Biochemist: The target is the MATH domain of the Arabidopsis thaliana MATH domain and coiled-coil domain-containing protein At2g42465.

Target sequence: RKALTLTVTNFSQKSSPINSPPFPSGGCNWYIKFYPKGSADDNYLSLFLSPDDPKSLGLNWKRRANFYFVLLNQSGKELHRTPEIGDQWFCDDSLSWGFPQTLPRKKLLDKIFLDNDRFNIEIYI

Starting nanobody sequence: QLQLVESGGGLVQAGGSMRLSCAASRNTVGFIVGWHRQAPGKQRELVAKIYYYAVSSADSVKGRFTISRDNTKNTVYLQMNSLKVEDTAVYYCAARNKAEGETYWGQGTQVTVSS

This is the structural model for those sequences.
């Protein structure tokens, strides 16, 4: 069940985190946060899922999701897939869940993998 | 029946780095393993947690602290970079099996950040 495709353009020029638009899944809005140089600044691509606007979810809110990411080139060839890890709870203490190391950045900078400095991130929930 | 031992704490200057280790008596892959901290006069707060390969961390340390694991050593790490005086606290490792609900705690390790 694909919930969103986030297209990253001009990837070689991206250094700051990128948020997807909010998208609905399971009665809640979510967004993806993509780190082109890694959430630990280690030159891995990082991907995280967060509920959108958690303040609107009420006191002691909780949401759960089982999700994984797939990275694809423009022709739809799979470059990387994260593991599926079962339902994770999102709450005030756990505002995001994600994968700090999916793929080394330098691998995508190799022109063999990307046409036009672009790729797609899909999230399945 | 799960024992956790923290190590790696000590004194460090602001802007510096330090890595904490949480050694477990057995494999914790199926556990949610986390680092908590408690500063003097403050409530204990969650810093970061890991489940399998996925992580979550508190907003106050995002970008500076990284949680990771080495399953061959039954150890979870907290890499702390760009340390600030307000990071001074006792850091505790905790593990919870999702099925059981019981939380196992380590003894804590002191981290002191001097200016």
């Amino acid at each position: 069940r694909k919930a969103l495709t986030l297209t990253v353009t001009n990837f070689s020029q991206k250094s700051s985190p990128i948020n997807s638009p909010p998208f609905p899944s399971g009665g809640c809005n979510w967004y993806i946060k993509f780190y082109p140089k890694g959430s630990a600044d280690d030159n891995y691509l990082s991907l995280f899922l967060s509920p959108d606007d958690p303040k609107s979810l009420g006191l002691n809110w909780k949401r759960r999701a089982n999700f994984y990411f797939v990275l694809l080139n423009q022709s739809g060839k799979e470059l990387h897939r994260t593991p599926e890890i079962g339902d994770q709870w999102f709450c005030d203490d756990s505002l995001s869940w994600g994968f700090p190391q999916t793929l080394p950045r330098k691998k995508l900078l190799d022109k063999i993998f990307l046409d036009n400095d672009r790729f797609n991130i899909e999230i399945y929930i | 029946q799960l024992q956790l031992v923290e190590s790696g704490g000590g004194l460090v200057q602001a802007g510096g780095s330090m890595r904490l280790s949480c050694a477990a008596s057995r494999n914790t892959v199926g556990f949610i393993v986390g680092w908590h901290r408690q500063a003097p006069g403050k409530q204990r707060e969650l810093v970061a947690k890991i489940y399998y390969y996925a992580v979550s961390s508190a907003d106050s340390v995002k970008g500076r602290f990284t949680i990771s694991r080495d399953n061959t050593k039954n150890t979870v790490y907290l890499q702390m970079n760009s340390l600030k005086v307000e990071d001074t606290a006792v850091y505790y490792c905790a593990a919870r099996n999702k099925a059981e609900g019981e939380t196992y705690w380590g003894q804590g390790t002191q981290v002191t950040v001097s200016s």

Structural biologist: All structures and binding changes here are computed predictions, with no measurement to confirm them.

Biochemist: With each chain numbered sequentially, the first step is p.Tyr53Trp + p.Ala54Val in the binder's CDR2. Tyr53 grazes target Gly98, Phe99 and Pro100, while Ala54 rests against target Ile85 and Phe99. What's the verdict?

Structural biologist: Unfavorable: predicted binding is far weaker, and no reliable pose emerges. Both side chains grow, so they may crowd this hydrophobic patch, though neither can be blamed alone.

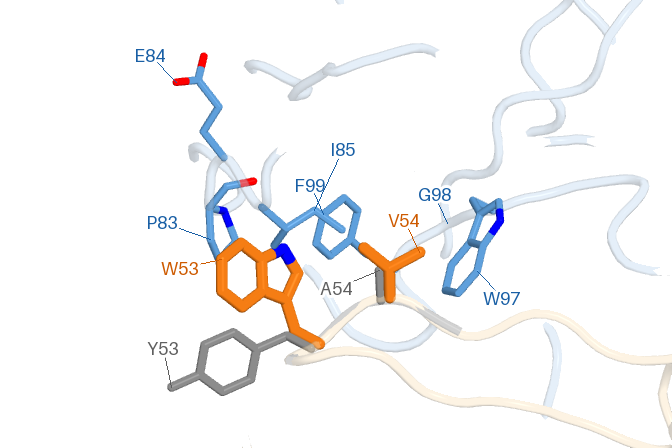
The p.Tyr53Trp + p.Ala54Val variant is overlaid on the earlier pose, with old side chains gray, new ones orange and target residues, including Ile85 and Phe99, blue. The close-ups each come from a single predicted structure, whose polar contacts are dashed; the text counts only contacts that most of the models share.

Biochemist: Next is p.Tyr51Gln + p.Tyr52Arg, also in CDR2. Tyr51 lies against target Ile85, Gln88 and Trp97, and Tyr52 brushes that same Ile85. I only have budget for improvements. Does this qualify?

Structural biologist: It doesn't; computed binding goes down, and the pose is uncertain. Flexible polar side chains may cover the target's nonpolar surface less well than aromatic rings do.

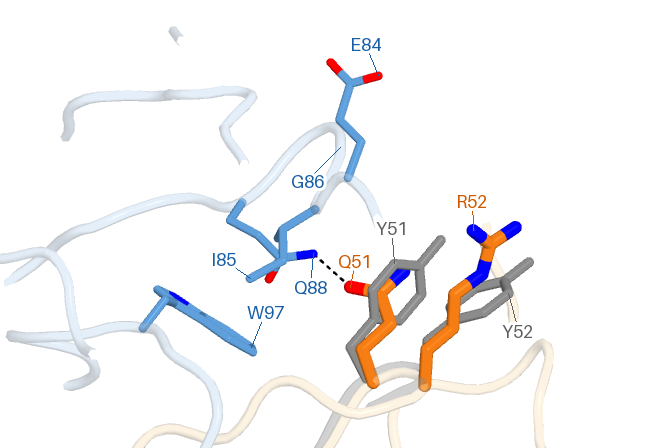
Mutations p.Tyr51Gln + p.Tyr52Arg appear with target Ile85, Gln88 and Trp97.

Biochemist: In CDR2, Val55 nestles against target Phe48 and Pro100 and makes a backbone-to-backbone hydrogen bond with target Gly98. Binder Ser56 hydrogen-bonds to the target's Ser96 backbone and touches its Trp97. Which way does binding move with p.Val55Leu + p.Ser56Phe?

Structural biologist: Sharply downward in the prediction, with no dependable pose. The binder's backbone meets a target strand here, which probably leaves little room for larger side chains.

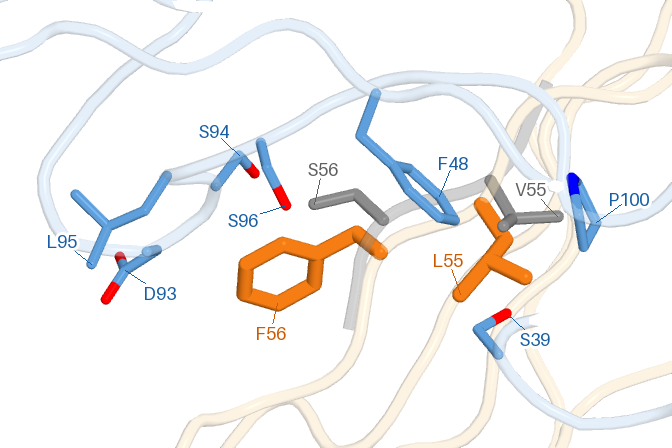
Mutations p.Val55Leu + p.Ser56Phe are shown with target Phe48, Ser96 and Pro100.

Biochemist: On its own, p.Ser56Val replaces the serine bonded to target Ser96. Does it weaken the interaction?

Structural biologist: Yes, it is predicted to weaken it greatly, and the binder cannot be placed with confidence. Valine is only modestly larger, but it is branched and lacks a hydroxyl, suggesting that serine's hydrogen bond, its compactness or both matter.

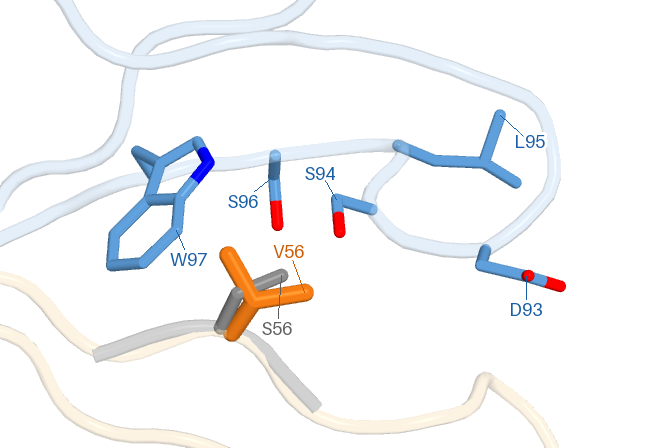
The p.Ser56Val variant is laid onto the earlier pose beside target Ser96 and Trp97.

Biochemist: With p.Tyr52Val, the binder loses a ring that only skims target Ile85. Is it a worse binder than the current lead?

Structural biologist: No, it is predicted to bind better and becomes the current lead. Val52 makes no lasting target contact, so contacts don't explain the gain. Perhaps a smaller, branched residue suits the shape of CDR2.

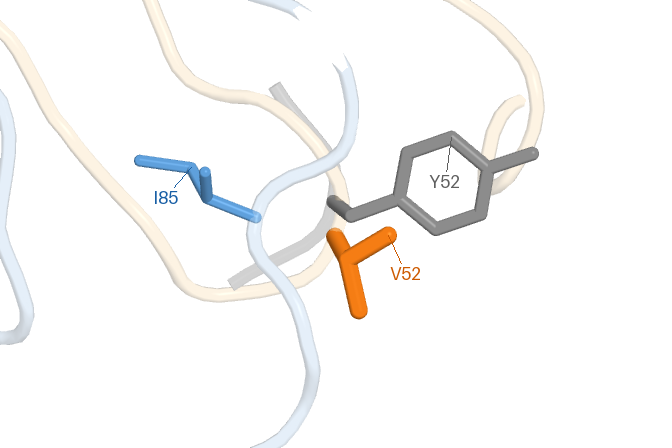
Mutation p.Tyr52Val is drawn with target Ile85.

Biochemist: Would you expect p.Val55Ile + p.Ser56Tyr to loosen the hold? The old valine sits against target Phe48 and Pro100, the serine against target Ser96 and Trp97.

Structural biologist: Yes, the modelled hold loosens a great deal, leaving no clear pose. Isoleucine is a conservative replacement, so I suspect the bulky tyrosine, but this pair doesn't separate their effects.

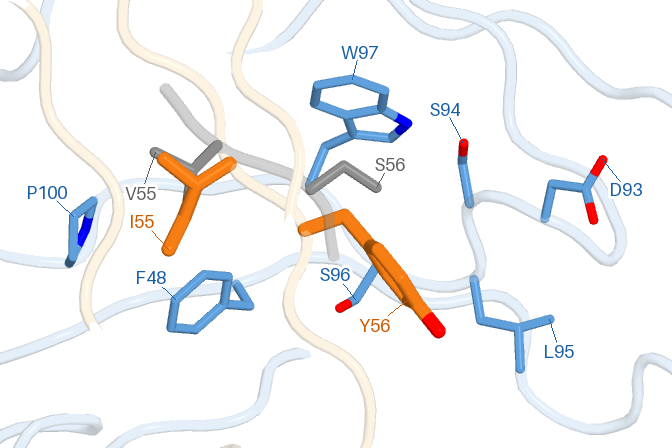
Target Phe48, Ser96, Trp97 and Pro100 accompany p.Val55Ile + p.Ser56Tyr.

Biochemist: In the current lead, Tyr51 leans on target Gln88. What's the verdict on p.Tyr51Glu?

Structural biologist: Unfavorable: much weaker predicted binding, without a trustworthy pose. Glutamate gives up the ring's broad packing surface, and its charge may be costly to bury at the interface.

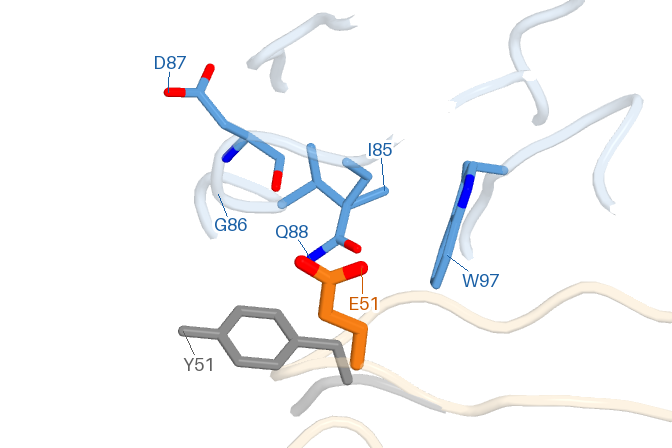
The p.Tyr51Glu variant is superimposed on the earlier pose near target Ile85, Gln88 and Trp97.

Biochemist: Now p.Val55Gln + p.Ser57Tyr. Binder Val55 contacts target Phe48 and Pro100, whereas Ser57 in CDR2 has no consistent partner. Does this earn a place in my budget?

Structural biologist: It doesn't; computed binding falls steeply and the pose is unresolved. A polar amide probably suits that hydrophobic patch poorly, although the added tyrosine could also interfere.

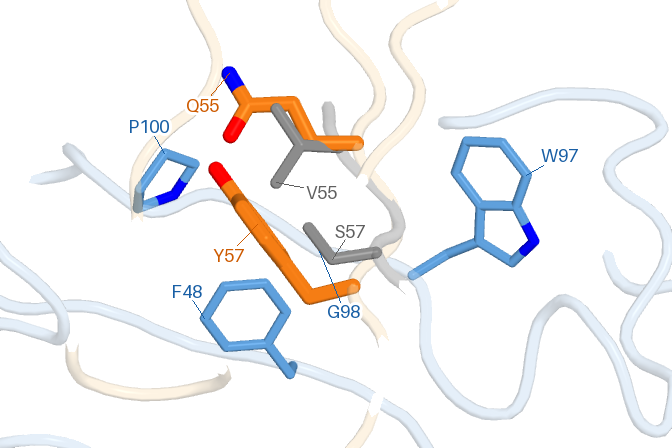
Mutations p.Val55Gln + p.Ser57Tyr appear with target Phe48, Gly98 and Pro100.

Biochemist: With p.Ser56Trp, an indole replaces the hydroxyl that reaches the target's Ser96 backbone. Which direction does binding take?

Structural biologist: Downward, by a large predicted margin. No convincing pose shows the indole stacking with target Trp97. It most likely cannot fit where serine does.

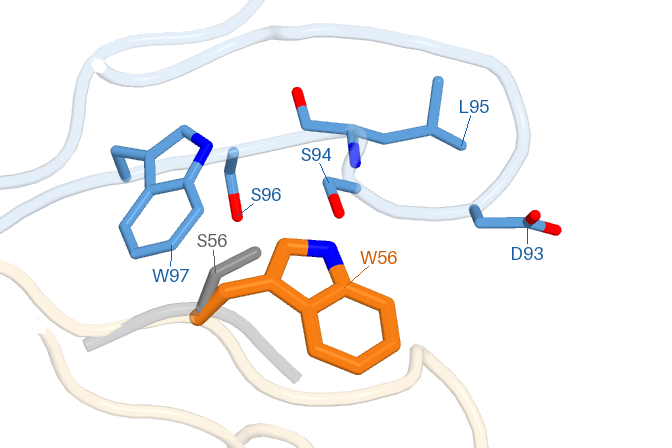
Mutation p.Ser56Trp is shown with the target stretch from Asp93 to Trp97.

Biochemist: And p.Ser56His puts a polar ring at that same spot by target Ser96 and Trp97. Does it weaken the interaction?

Structural biologist: Yes, severely, according to the prediction, and the binder's placement is uncertain. Histidine can form hydrogen bonds, but presumably not with serine's short reach and geometry. Polarity alone seems insufficient.

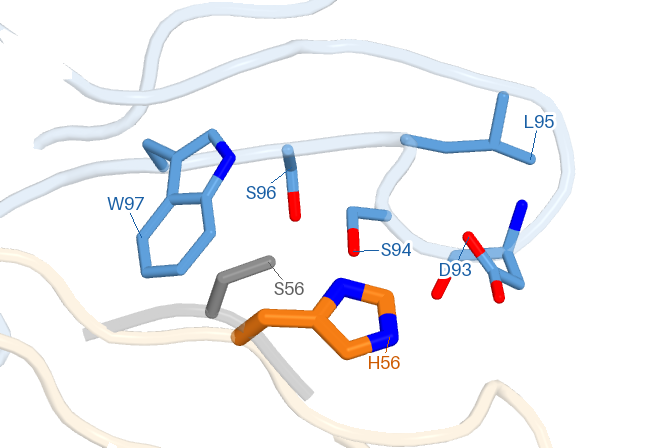
Mutation p.Ser56His is drawn beside target Ser94, Ser96 and Trp97.

Biochemist: Lys49 in CDR2 hydrogen-bonds to target Ser94 and, like binder Ser56, lies against target Trp97. Is the binder worse than the current lead after p.Lys49Phe + p.Ser56Met?

Structural biologist: Yes, it is expected to bind far worse, with no settled pose. Neither hydrophobic replacement can donate a side-chain hydrogen bond, so the binder probably loses polar anchors on this target loop.

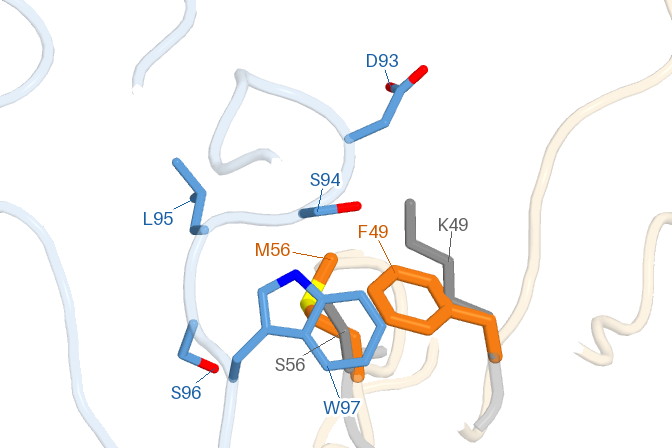
The p.Lys49Phe + p.Ser56Met variant is overlaid on the earlier pose with target Ser94, Ser96 and Trp97.

Biochemist: Take p.Lys49Phe alone, changing only the lysine that meets target Ser94 and Trp97. Would you expect a looser hold?

Structural biologist: Yes, a much looser one in the model, again without a credible pose. This mutation is damaging even with binder Ser56 intact. An aromatic ring apparently cannot substitute for a flexible chain with a hydrogen-bonding tip.

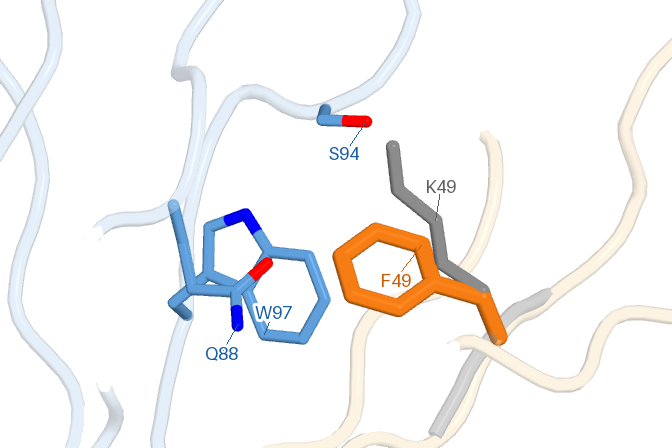
The p.Lys49Phe variant is placed on the earlier pose near target Gln88, Ser94 and Trp97.

Biochemist: What's the verdict on p.Tyr53Phe + p.Ala54Thr? The tyrosine lightly touches target Gly98 through Pro100, and the alanine tucks against target Ile85 and Phe99.

Structural biologist: Unfavorable: computed binding is far weaker, and the pose is unreliable. Both pairs that put a branched residue at binder position 54 fare badly, hinting at a tight space, but each also changes position 53.

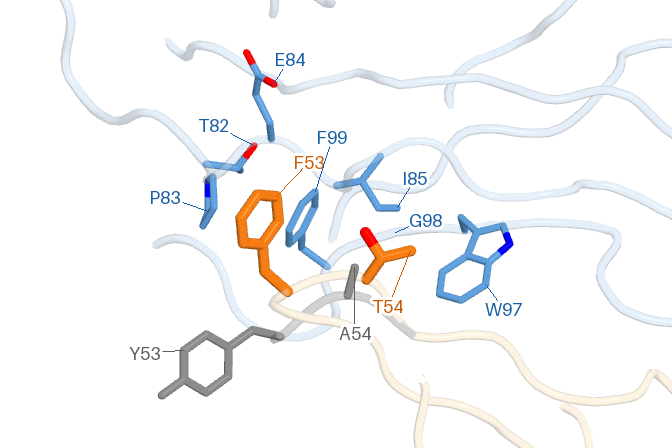
The p.Tyr53Phe + p.Ala54Thr variant is laid over the earlier pose with target Pro83, Ile85 and Phe99.

Biochemist: Then p.Tyr53Leu changes only that tyrosine, with its glancing contacts around target Phe99. Does it qualify for my budget?

Structural biologist: It qualifies; predicted binding goes up, and it joins p.Tyr52Val in the current lead. Leu53 settles against target Pro83 and Phe99. Its compact hydrophobic side chain seems to fit a surface that tyrosine only skirts.

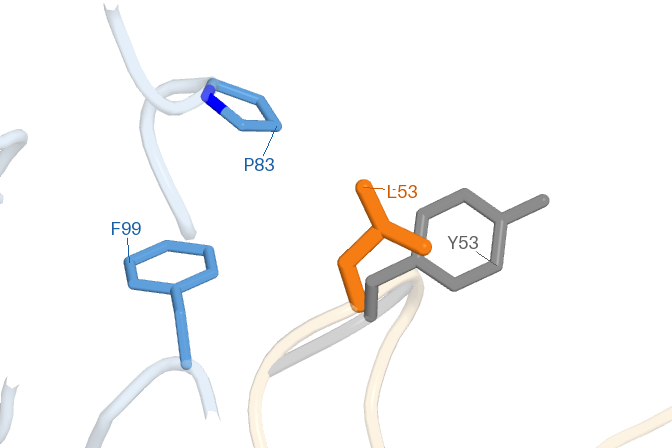
Mutation p.Tyr53Leu appears with target Pro83 and Phe99.

Biochemist: Neither Val29 in CDR1 nor Glu100 in CDR3 keeps contact with the target. Which way does binding move with p.Val29Asp + p.Glu100Thr?

Structural biologist: Upward in the prediction, so both mutations enter the current lead. Neither new residue makes a steady contact, leaving the gain unexplained. Loop shape or charge distribution might contribute, and I can't credit either mutation separately.

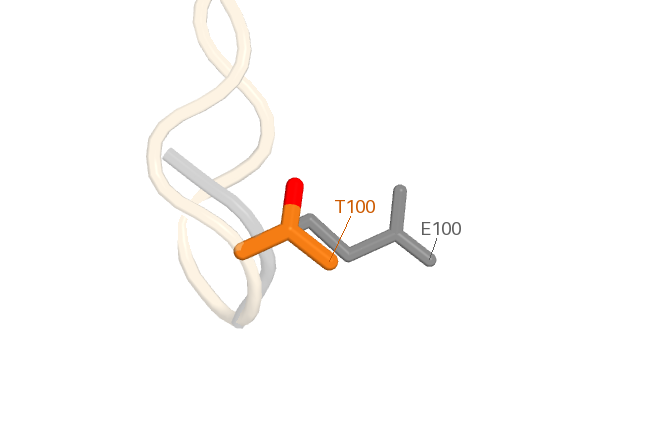
Mutation p.Glu100Thr is shown with no target residue near enough to draw.

Biochemist: Ile32 in CDR1 just brushes target Gln88 and Trp97, and Lys98 in CDR3 hydrogen-bonds to the target's Asp87 backbone. Does p.Ile32Thr + p.Lys98Arg weaken the interaction?

Structural biologist: No, the computed interaction is essentially unaffected, and the current lead stays. Arg98 keeps the hydrogen bond, as suits another long, basic side chain, while Thr32 has no stable target contact. Target Ile85 now meets binder Val52 in place of Ala54.

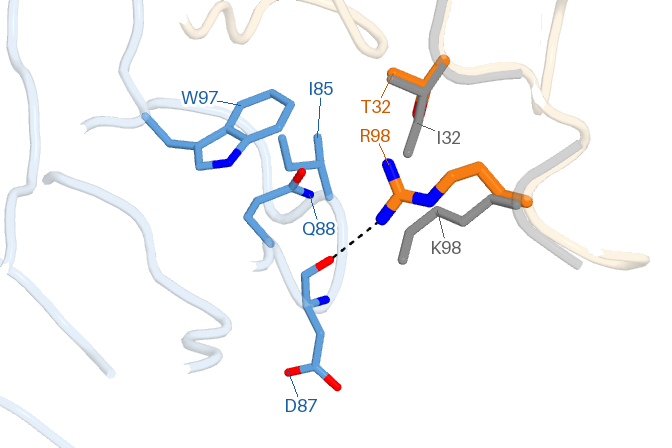
Mutations p.Ile32Thr + p.Lys98Arg are drawn with target Ile85, Asp87, Gln88 and Trp97.

Biochemist: With p.Ser32 in place of the isoleucine near target Gln88 and Trp97, that is p.Ile32Ser, is the binder worse than the current lead?

Structural biologist: Yes, it is predicted to bind much worse. Ser32 lacks a steady contact, and target Ile85 again trades binder Ala54 for Val52. The same shift accompanies the neutral threonine pair, so it doesn't explain the loss. Threonine's branching may preserve local support that serine cannot, or the accompanying arginine may compensate.

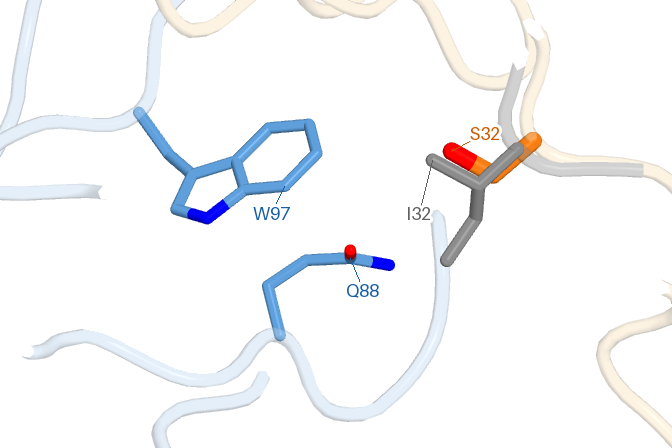
Mutation p.Ile32Ser appears beside target Gln88 and Trp97.

Biochemist: Would you expect p.Ile32Ala to loosen the hold? It shortens the side chain grazing target Gln88 and Trp97 but keeps it nonpolar.

Structural biologist: Yes, the modelled hold is far looser. Ala32 has no persistent target contact, although binder Val52 gains one with target Ile85. Being nonpolar evidently isn't enough; isoleucine's bulk may brace the neighboring binding residues.

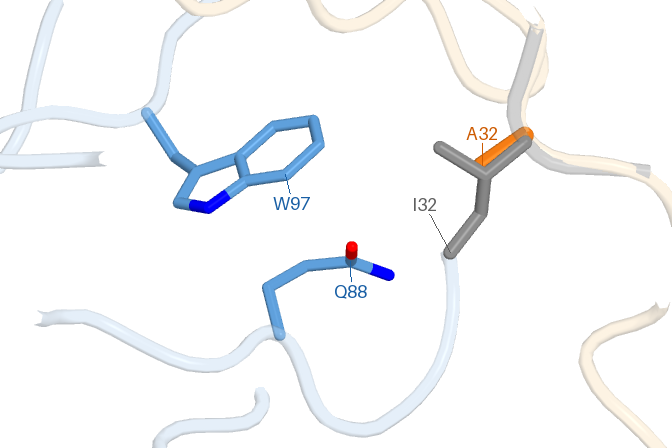
Target Gln88 and Trp97 are shown with p.Ile32Ala.

Biochemist: Mutation p.Lys49Ala trims the lysine that bonds to target Ser94 and rests on target Trp97. What's the verdict?

Structural biologist: Unfavorable: far weaker predicted binding, with no well-defined pose. Since small alanine and bulky phenylalanine both do badly, the likely cause is losing lysine's own interactions.

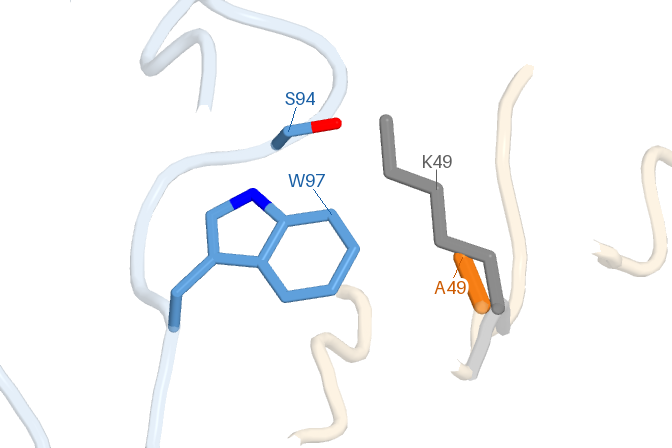
Mutation p.Lys49Ala is drawn with target Ser94 and Trp97.

Biochemist: Which design comes out best overall?

Structural biologist: The one carrying p.Val29Asp + p.Tyr52Val + p.Tyr53Leu + p.Glu100Thr. It is predicted to bind far better than the start, with moderate confidence in its interface.

Its sequence is: QLQLVESGGGLVQAGGSMRLSCAASRNTDGFIVGWHRQAPGKQRELVAKIYVLAVSSADSVKGRFTISRDNTKNTVYLQMNSLKVEDTAVYYCAARNKATGETYWGQGTQVTVSS

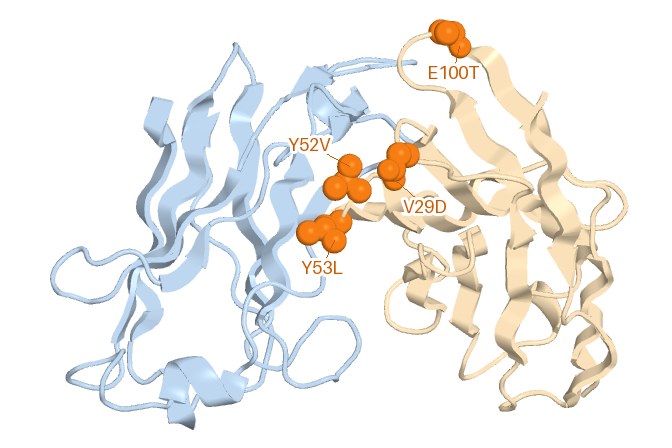
The whole final complex is shown with the target pale blue, the binder pale orange and side chains that differ from the start as orange spheres.

Biochemist: So what does this target want from a binder?

Structural biologist: The predictions favor a CDR2 fitted closely to the target strand from Trp97 to Phe99. On the hydrophobic side, they favor binder Leu53 against target Pro83 and Phe99, and an aromatic Tyr51 against target Ile85 and Trp97. They also favor keeping the binder's small Ala54 and its Val55, which pairs with the target's Gly98 backbone, though those positions change only in combinations.

On the polar side, they favor the binder's long Lys49 reaching target Ser94 and its compact Ser56 bonding to the target's Ser96 backbone. Framework Leu46 and Lys62 and CDR3 Lys98 add modelled contacts with target Asp93, Ser96 and Asp87, respectively.

Light contacts also deserve attention: the predictions prefer valine to tyrosine at binder position 52, yet disfavor shrinking Ile32 to serine or alanine. They likewise argue against replacing the binder's Lys49 or Ser56, putting an acid at position 51, or adding bulk around positions 54 and 55.